# Antibody Fv variants against a DUF6894 domain protein

The target was a DUF6894 domain-containing protein from Nitrobacteraceae.

Target sequence: MPKYHFEIVDGFRLEDPIGQDCSSDAQARDVAERMARQIAEDIQREDSARKVVVLDDHGGEVYKAQIDLAPEDDTPM

Starting Fv, numbered sequentially along each chain: VH: EVQLQQSGAELVKPGASVKLSCTSSGFKSTLVTIQWVKQRPEEGLEWIGRIDLFFGDIKYDPKFQGKATITVDTSSNTAYLQLNSLTSEDTALYYCTRTPLYPGLVPEYWGQGTLVTVSA VL: DIQMTQSPASLSASVGETVTITCRASGNIRNYLSWFQQKQGKSPQLLVYSASNLEDGVPSRFSGSGSGTQYSLKINSLQPEDFGTYYCQHSYSDSGTFGGGTKLEIK

This is the structural model for those sequences.
Amino acid sequence: MPKYHFEIVDGFRLEDPIGQDCSSDAQARDVAERMARQIAEDIQREDSARKVVVLDDHGGEVYKAQIDLAPEDDTPM
Amino acid sequence: EVQLQQSGAELVKPGASVKLSCTSSGFKSTLVTIQWVKQRPEEGLEWIGRIDLFFGDIKYDPKFQGKATITVDTSSNTAYLQLNSLTSEDTALYYCTRTPLYPGLVPEYWGQGTLVTVSA
Amino acid sequence: DIQMTQSPASLSASVGETVTITCRASGNIRNYLSWFQQKQGKSPQLLVYSASNLEDGVPSRFSGSGSGTQYSLKINSLQPEDFGTYYCQHSYSDSGTFGGGTKLEIK
């Protein structure tokens, strides 16, 4: 299985030196979105400066996920 | 506020097994590992292993392969450490932690420790 | 597997002195190193993460430094409440090995 690294970028780079096996780029993107969602919930705020960056095992960027709370604000009241 | 509450002290006989628990409250992030750490009386800290709550990976120090089994029940936010085939060398204080996968992202928490005494 | 060698094993110092504790890793751990303080009868408490970052609430007289295989914890202006045992731990690989500990006694 291809290996991917999930790193948090926020002016500093929180590295993932071990990485995780995912079956595809699509699965790695889904993992990154779930991770970004969990980070937003953990810190209880949105963080537009911070992202989860997915790297392949060669350091190539595959995806960026924004750290957002669940979109309530996409629905007018 | 976050608390890690560990199960109570155990007095067990050689050859038995014991299962220790570590329950967290006030913080339910899955971007953590649960580490288990052994400390024999008057001795240092020994890393037993960890379970990654987000990716599900489990790792053990080679000295604890076959001795220790780490599991979790996510519905109750409880991690477990099972110790098999107990000997006097297993008499120790056992700590659990909730350690962030990414250092500094969230605080690290330690339980109060569970004393296991193996006595014939 | 990466081994951690911590020194000294014990240390005596007076209030107001500066002390330094070191950890050497058998391989490059890329600043994935934490420092803990354990007071007698208590759980360990994190002081420093990622080699040089202070955990919230830790007095600024504590500082961590180093890179690669060599890391240090420095305590400036030692206070009576600083006595206890100090441990390093790496988290770079599939293991989380602790150093052997440094018992700090205040003269």

All structures were computer models, and every effect on binding was estimated from them rather than measured.

## 1. VH D57G

In the VH D57G mutant, predicted recognition of the target was about equal to that of the reference, at this point the starting design. D57, in CDR-H2, had hydrogen-bonded to target Q20, whereas glycine made no stable contact. VH F27 also lost its packing against target D42, and VL Y32 its hydrogen bond to the backbone of target E15. These contacts appeared dispensable, but the swap was not kept.

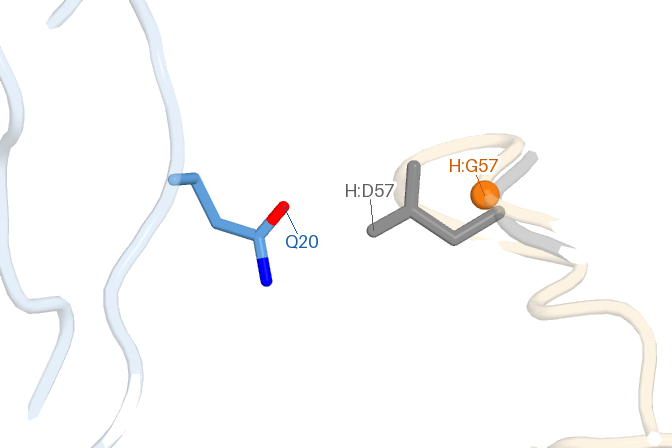
VH D57G beside target Q20, with the old side chain gray, the new one orange and target residues blue. Throughout, dashed lines are the polar contacts of just the one model drawn; the discussion ignores those that don't recur across predictions.

## 2. VH Y102R

Once VH Y102R was made, the binder was expected to grip the target about as tightly as the reference did. In CDR-H3, tyrosine had hydrogen-bonded to the backbone of target F6 and packed against F6, I8, L14 and M35. Arginine retained the hydrogen bond and the I8 and L14 contacts, trading the others for packing and a salt bridge with target D16. VH L105 gained contact with target L14, while VL Y32 lost its backbone bond. Gains and losses apparently balanced, and tyrosine stayed.

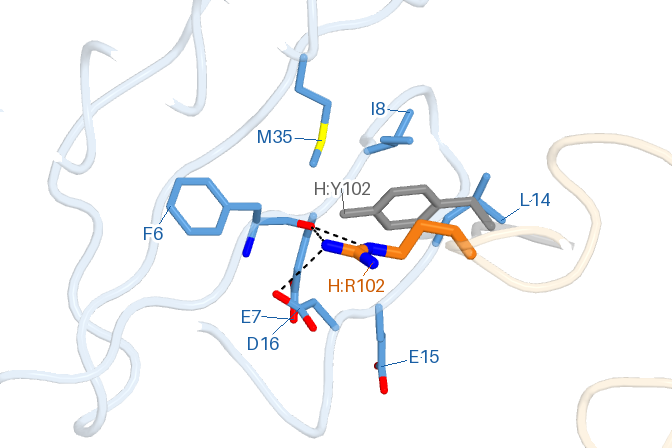
VH Y102R with target F6, E7, I8, L14, E15, D16 and M35.

## 3. VH S29Y

The computed outcome of VH S29Y was a loss of binding. The small CDR-H1 serine had lain against target D42 and hydrogen-bonded to it. With tyrosine, the complex could not be modelled reliably. Tyrosine also carries a hydroxyl, but its ring may have been too bulky for so close an approach to the helix.

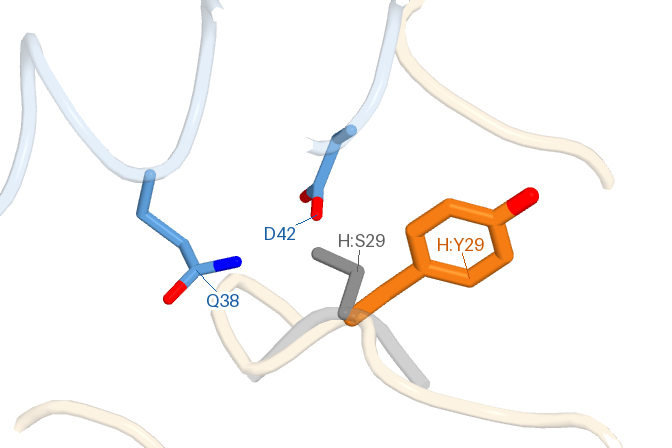
VH S29Y near target Q38 and D42.

## 4. VH L31K and VL R30H

Together, VH L31K and VL R30H rendered the binder far less potent than the reference in the prediction. L31, in CDR-H1, had rested on target M35, Q38 and I39, and R30, in CDR-L1, had formed a salt bridge with target E15. No dependable binding mode emerged. Placing a charge on a largely nonpolar patch could have been costly, as could exchanging arginine for a shorter, mostly neutral histidine.

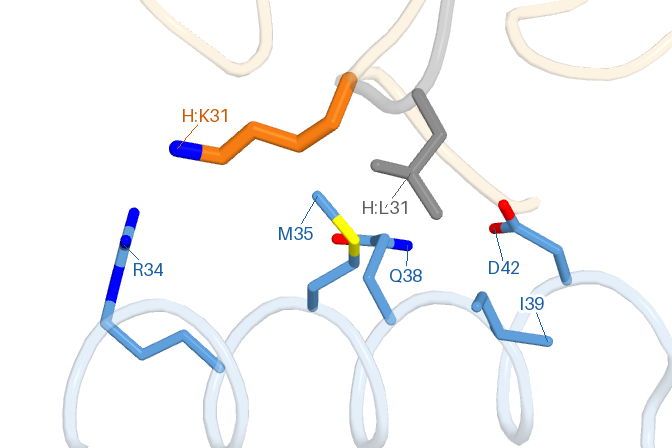
VH L31K, laid onto the earlier design's pose, with target R34, M35, Q38, I39 and D42.

## 5. VH S29K

Modelling of VH S29K indicated impaired binding. Lysine might in principle have replaced serine's hydrogen bond to target D42 with a salt bridge, yet the mutant's placement was uncertain. As with tyrosine, the side chain was probably too long for the site, despite its complementary charge.

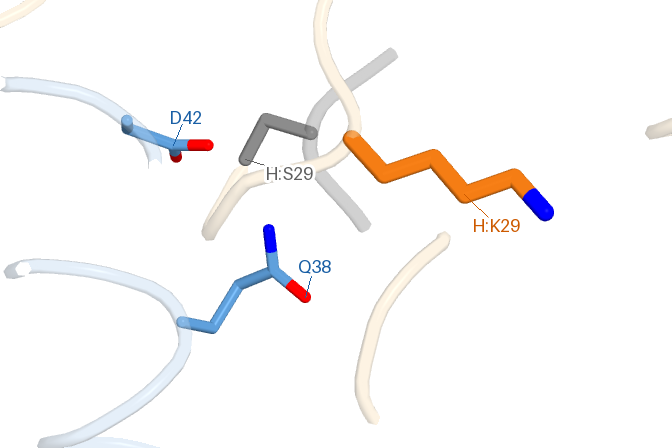
VH S29K near target Q38 and D42.

## 6. VH D57N

With VH D57N, the modelled hold on the target tightened. Asparagine preserved the hydrogen bond to target Q20, although VL Y32 lost its bond to the E15 backbone. No new contact explained the gain. Glycine had removed both charge and hydrogen bond to no net effect, so shedding only the charge may have helped against this acidic target. The mutant became the reference.

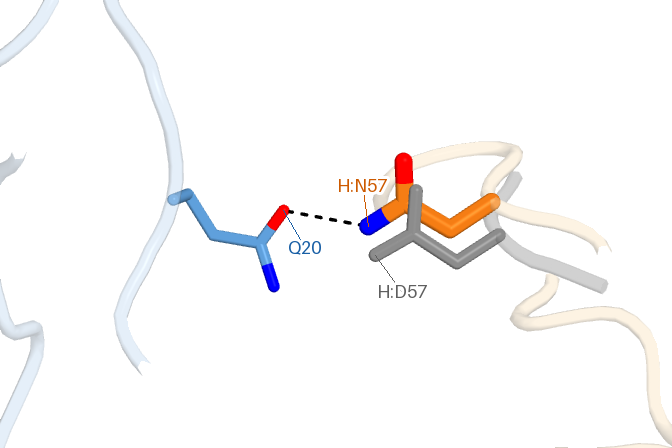
VH D57N beside target Q20.

## 7. VH K59H and VL S93M

In the mutant combining VH K59H and VL S93M, predicted recognition improved over the reference. K59, in CDR-H2, had made no lasting contact, while histidine grazed target I18. In CDR-L3, serine had only brushed I18, whereas methionine packed against both target P17 and I18. VH F55 lost contact with target V31. Fuller coverage of the nonpolar loop residues was a plausible benefit, though neither swap was tested alone. Both were carried forward.

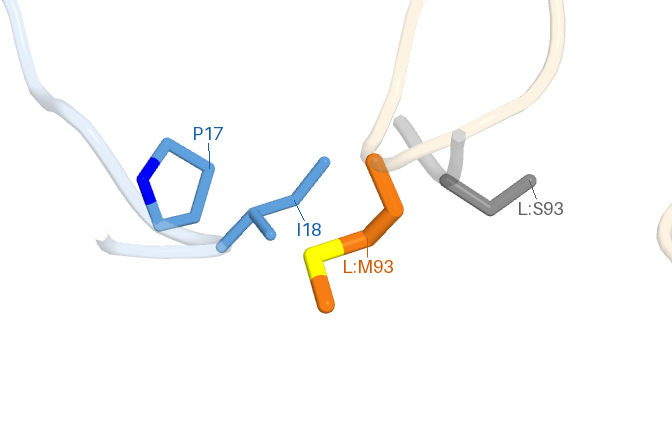
VL S93M with target P17 and I18.

## 8. VH I34M, VH V106H and VL R30K

Once VH I34M, VH V106H and VL R30K were made, the binder was expected to grip more tightly than the reference did. Position 34 in CDR-H1 had no consistent target contact before or after, and VL K30 maintained arginine's salt bridge to target E15. In CDR-H3, valine had scarcely reached target D42, but histidine packed against it and formed a hydrogen bond. A polar ring suits a carboxylate, although the gain could be assigned only to the three swaps together. This mutant became the reference.

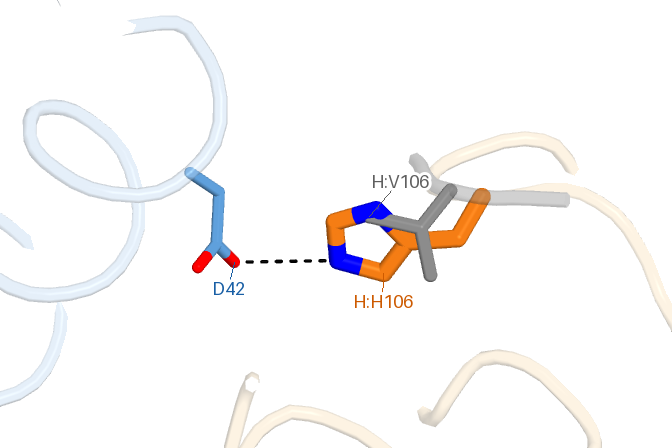
VH V106H beside target D42.

## 9. VH S29T and VH Y102R

The computed outcome of VH S29T with VH Y102R was a large loss of binding. T29 kept the hydrogen bond to target D42 and packed against it, but VH H106 lost both its contacts there. R102 only skimmed target L14, giving up tyrosine's F6 backbone bond and its I8 and M35 packing. Target V31 passed from VH F54 to VH F55. Since Y102R had been neutral in the starting design, the loss could have reflected S29T, the changed background or their combination.

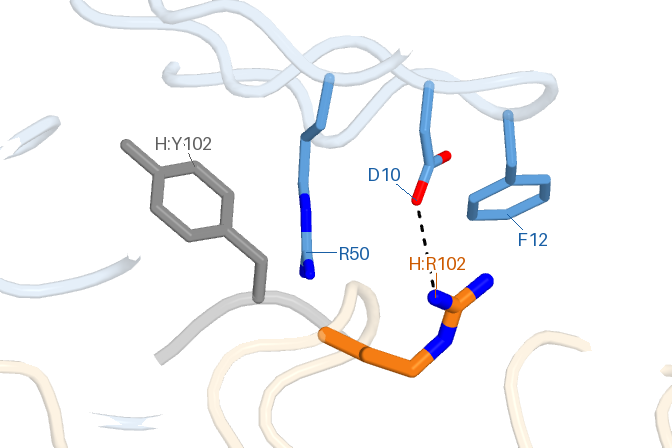
VH Y102R, with the old binder laid onto the new pose, and target D10, F12 and R50.

## 10. VH L31H and VL M93L

Relative to the reference, VH L31H with VL M93L was predicted to make the binder much less potent. L31 had covered target M35, Q38 and I39, and M93 had covered target P17 and I18. The mutant gave no trustworthy complex. A polar ring may have fitted the helix poorly, or branched leucine may have lacked methionine's reach. The two effects could not be separated.

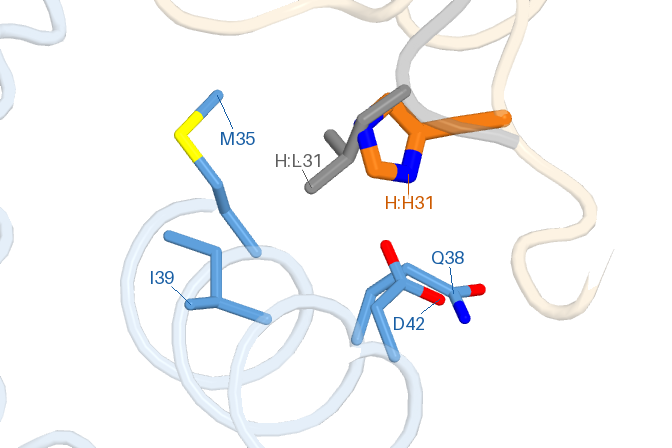
VH L31H, laid onto the earlier design's pose, with target M35, Q38, I39 and D42.

## 11. VH S29T and VH F54W

Modelling of VH S29T with VH F54W indicated severely impaired binding. T29 again hydrogen-bonded to and packed against target D42. In CDR-H2, F54 had lain across target V31, R34 and M35, while tryptophan contacted R34, M35 and Q38. The hydrogen bonds from VH T30 to target Q38 and from VH H106 to target D42 disappeared. The helix contacts had been rearranged, but this pair alone did not show which swap was responsible.

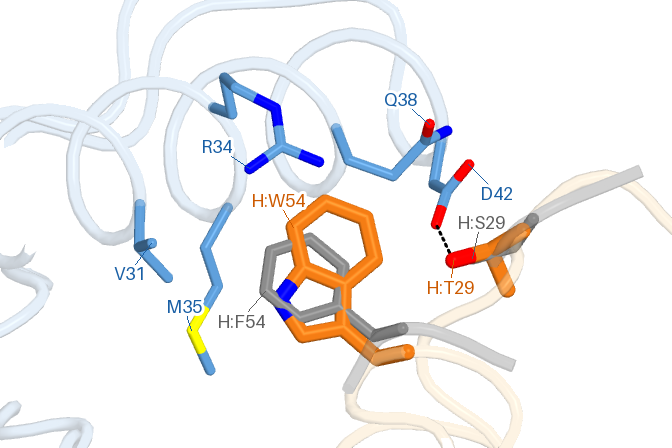
VH F54W and VH S29T with target V31, R34, M35, Q38 and D42.

## 12. VH F55L

With VH F55L, the modelled hold on the target loosened greatly. The CDR-H2 phenylalanine had packed against target F6, Q20 and M35, spanning strand, loop and helix. Leucine left the binding mode unresolved. Hydrophobicity alone seemed insufficient, and the breadth of the aromatic ring was probably needed to bridge these residues.

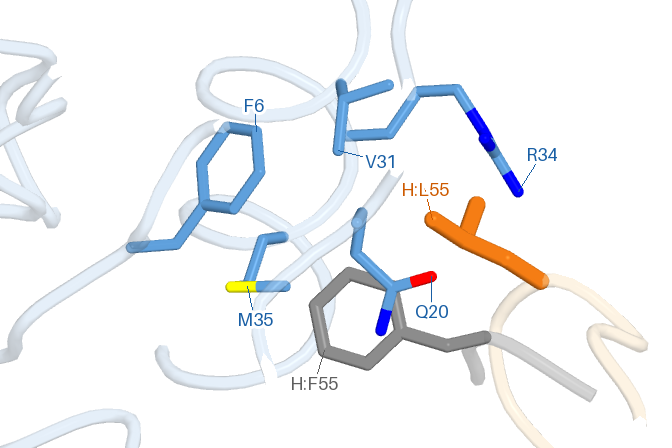
VH F55L with target F6, Q20, V31, R34 and M35.

## 13. VH T30G and VH F54V

In the mutant carrying VH T30G and VH F54V, predicted recognition was far poorer than in the reference, and no convincing complex was obtained. Glycine removed the CDR-H1 side chain at the position that had hydrogen-bonded to target Q38. Valine offered much less surface than phenylalanine had presented to target V31, R34 and M35. Either reduction could have weakened the contact with the helix.

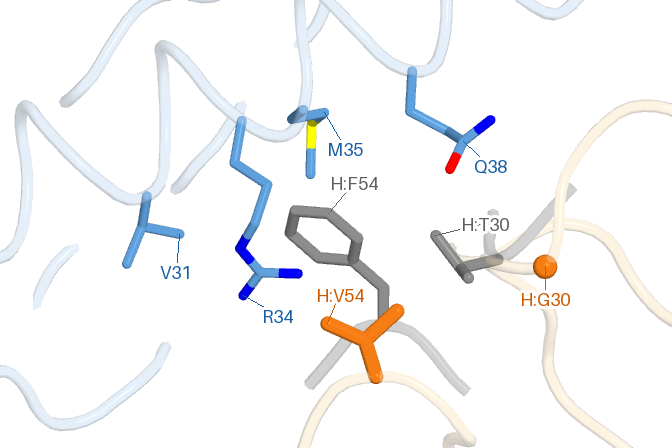
VH F54V and VH T30G, laid onto the earlier design's pose, with target V31, R34, M35 and Q38.

## 14. VH F27N and VH F54D

Once VH F27N and VH F54D were made, the binder was expected to grip far more loosely than the reference did. F27, in CDR-H1, had packed against target D42, and F54 against target V31, R34 and M35. With both rings replaced by small polar groups, the model found no secure fit. Any attraction between aspartate and target R34 apparently could not offset the combined loss of packing.

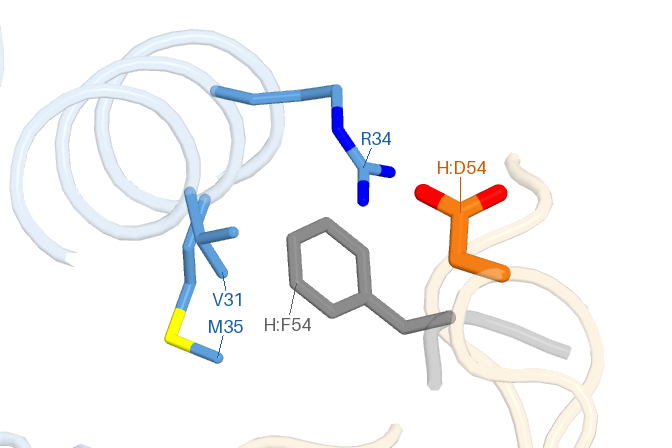
VH F54D, laid onto the earlier design's pose, with target V31, R34 and M35.

## 15. VH T30D, VL K30R and VL M93S

The computed outcome of VH T30D, VL K30R and VL M93S was a large loss of binding, with no reliable structure. T30 had hydrogen-bonded to target Q38, K30 had paired with target E15, and M93 had packed against target P17 and I18. Both VL swaps restored starting residues, undoing parts of earlier gains. Aspartate also added negative charge on the helix face bearing target D42, but no single cause was established.

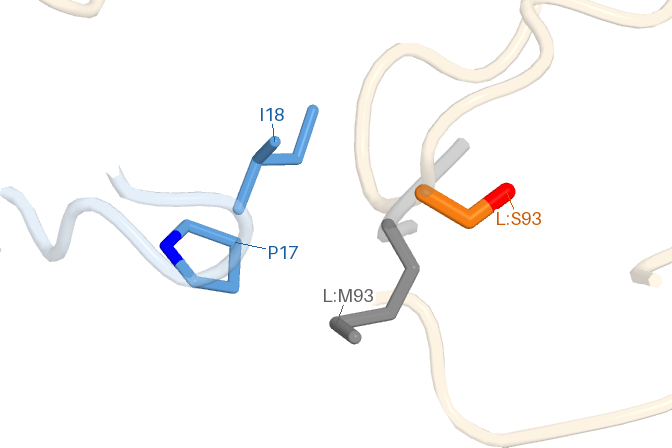
VL M93S with target P17 and I18.

## 16. VH F55I, VH H59Y and VL D94E

In the prediction, VH F55I, VH H59Y and VL D94E rendered the binder far less potent than the reference. Isoleucine kept contact with target Q20 but lost phenylalanine's packing against F6 and M35. VH position 59 and VL position 94, in CDR-L3, made only glancing contact with target I18 both before and after. The result was consistent with the need for a ring suggested by F55L, although the other swaps may have contributed.

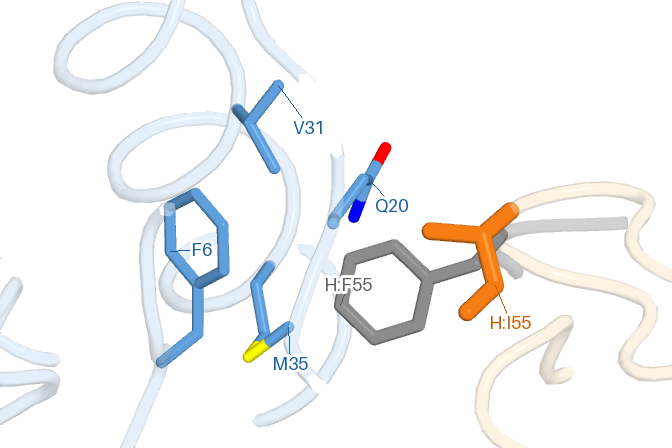
VH F55I with target F6, Q20, V31 and M35.

## 17. VH Y102D

Modelling of VH Y102D indicated greatly impaired binding. Aspartate retained contact with target I8 and L14 and formed a salt bridge with target R50, but lost the F6 backbone bond and M35 packing. VH P103 and VL Y32 gained contact with target L14, and VH L105 moved from target I8 to I43. VH T30 lost its bond to target Q38, and VH F55 its contact with target M35. The short acid apparently could not reach the strand backbone as tyrosine had, or as arginine had in the starting design.

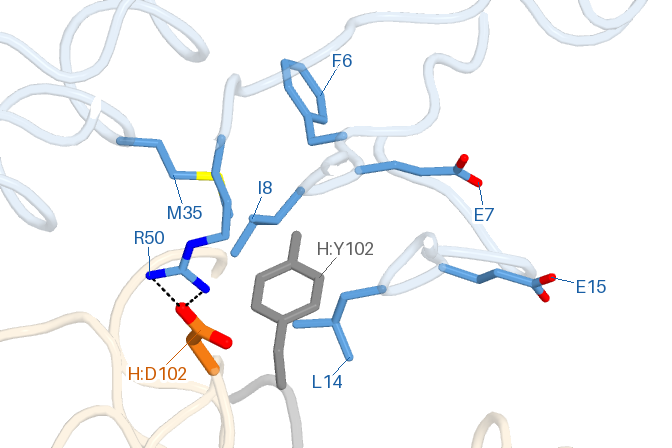
VH Y102D with target F6, E7, I8, L14, E15, M35 and R50.

## 18. VH F54W

With VH F54W alone, the modelled hold on the target loosened sharply. Tryptophan again kept target R34 and M35 but exchanged V31 for Q38, and the hydrogen bonds from VH T30 to target Q38 and VH H106 to target D42 were again lost. This swap was therefore sufficient to reproduce the large loss seen with S29T. The larger ring probably disturbed the seating of the neighboring loops on the helix.

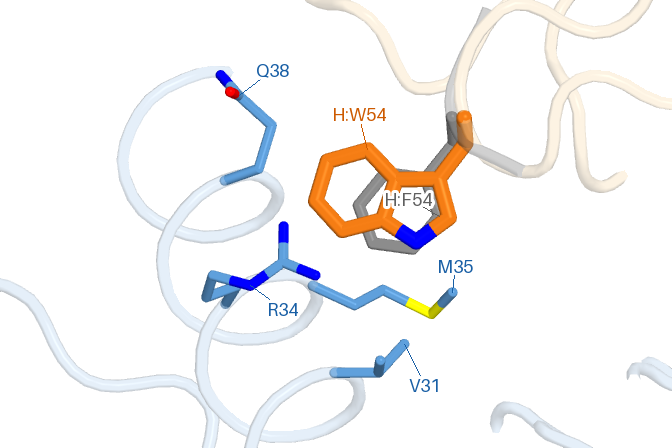
VH F54W with target V31, R34, M35 and Q38.

## The final design and the target's preferences

The best design was mutant 8, which carried VH I34M, K59H, D57N and V106H, and VL R30K and S93M. It was predicted to bind far better than the starting Fv, with moderate confidence in its interface.

Final sequence: VH: EVQLQQSGAELVKPGASVKLSCTSSGFKSTLVTMQWVKQRPEEGLEWIGRIDLFFGNIHYDPKFQGKATITVDTSSNTAYLQLNSLTSEDTALYYCTRTPLYPGLHPEYWGQGTLVTVSA VL: DIQMTQSPASLSASVGETVTITCRASGNIKNYLSWFQQKQGKSPQLLVYSASNLEDGVPSRFSGSGSGTQYSLKINSLQPEDFGTYYCQHSYMDSGTFGGGTKLEIK

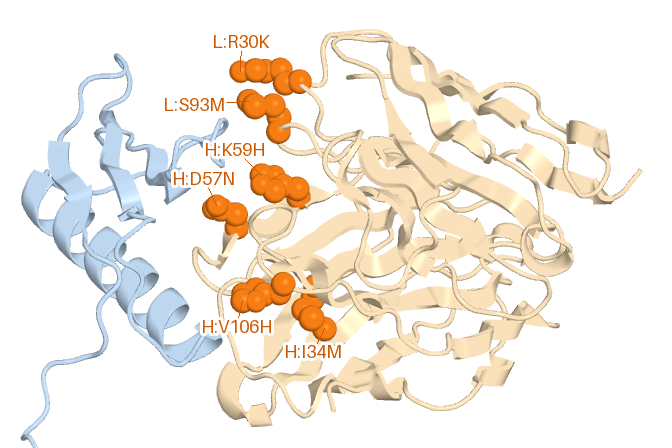
The final complex, with the target pale blue, the binder pale orange and side chains that differ from the start as orange spheres.

The predictions favored closely fitted nonpolar side chains around target M35: phenylalanine at VH 54 and 55, leucine at VH 31 and tyrosine at VH 102, which also bonded to the target F6 backbone. Evidence from single swaps supported F54, F55 and Y102, although arginine matched Y102 in the starting background. L31 was only ever changed alongside another residue.

Around this core, the models favored a small hydrogen-bonding serine at VH 29 for target D42 and a neutral amide at VH 57 for target Q20. With less direct evidence, they favored VH T30 for target Q38, VH H106 for D42, a basic residue at VL 30 for E15, and VL M93 for P17 and I18.

They argued against long or bulky residues at VH 29, tryptophan at VH 54, aliphatic replacements at VH 55 and aspartate at VH 102. Every predicted gain came from changes at the rim that left the core residues in place.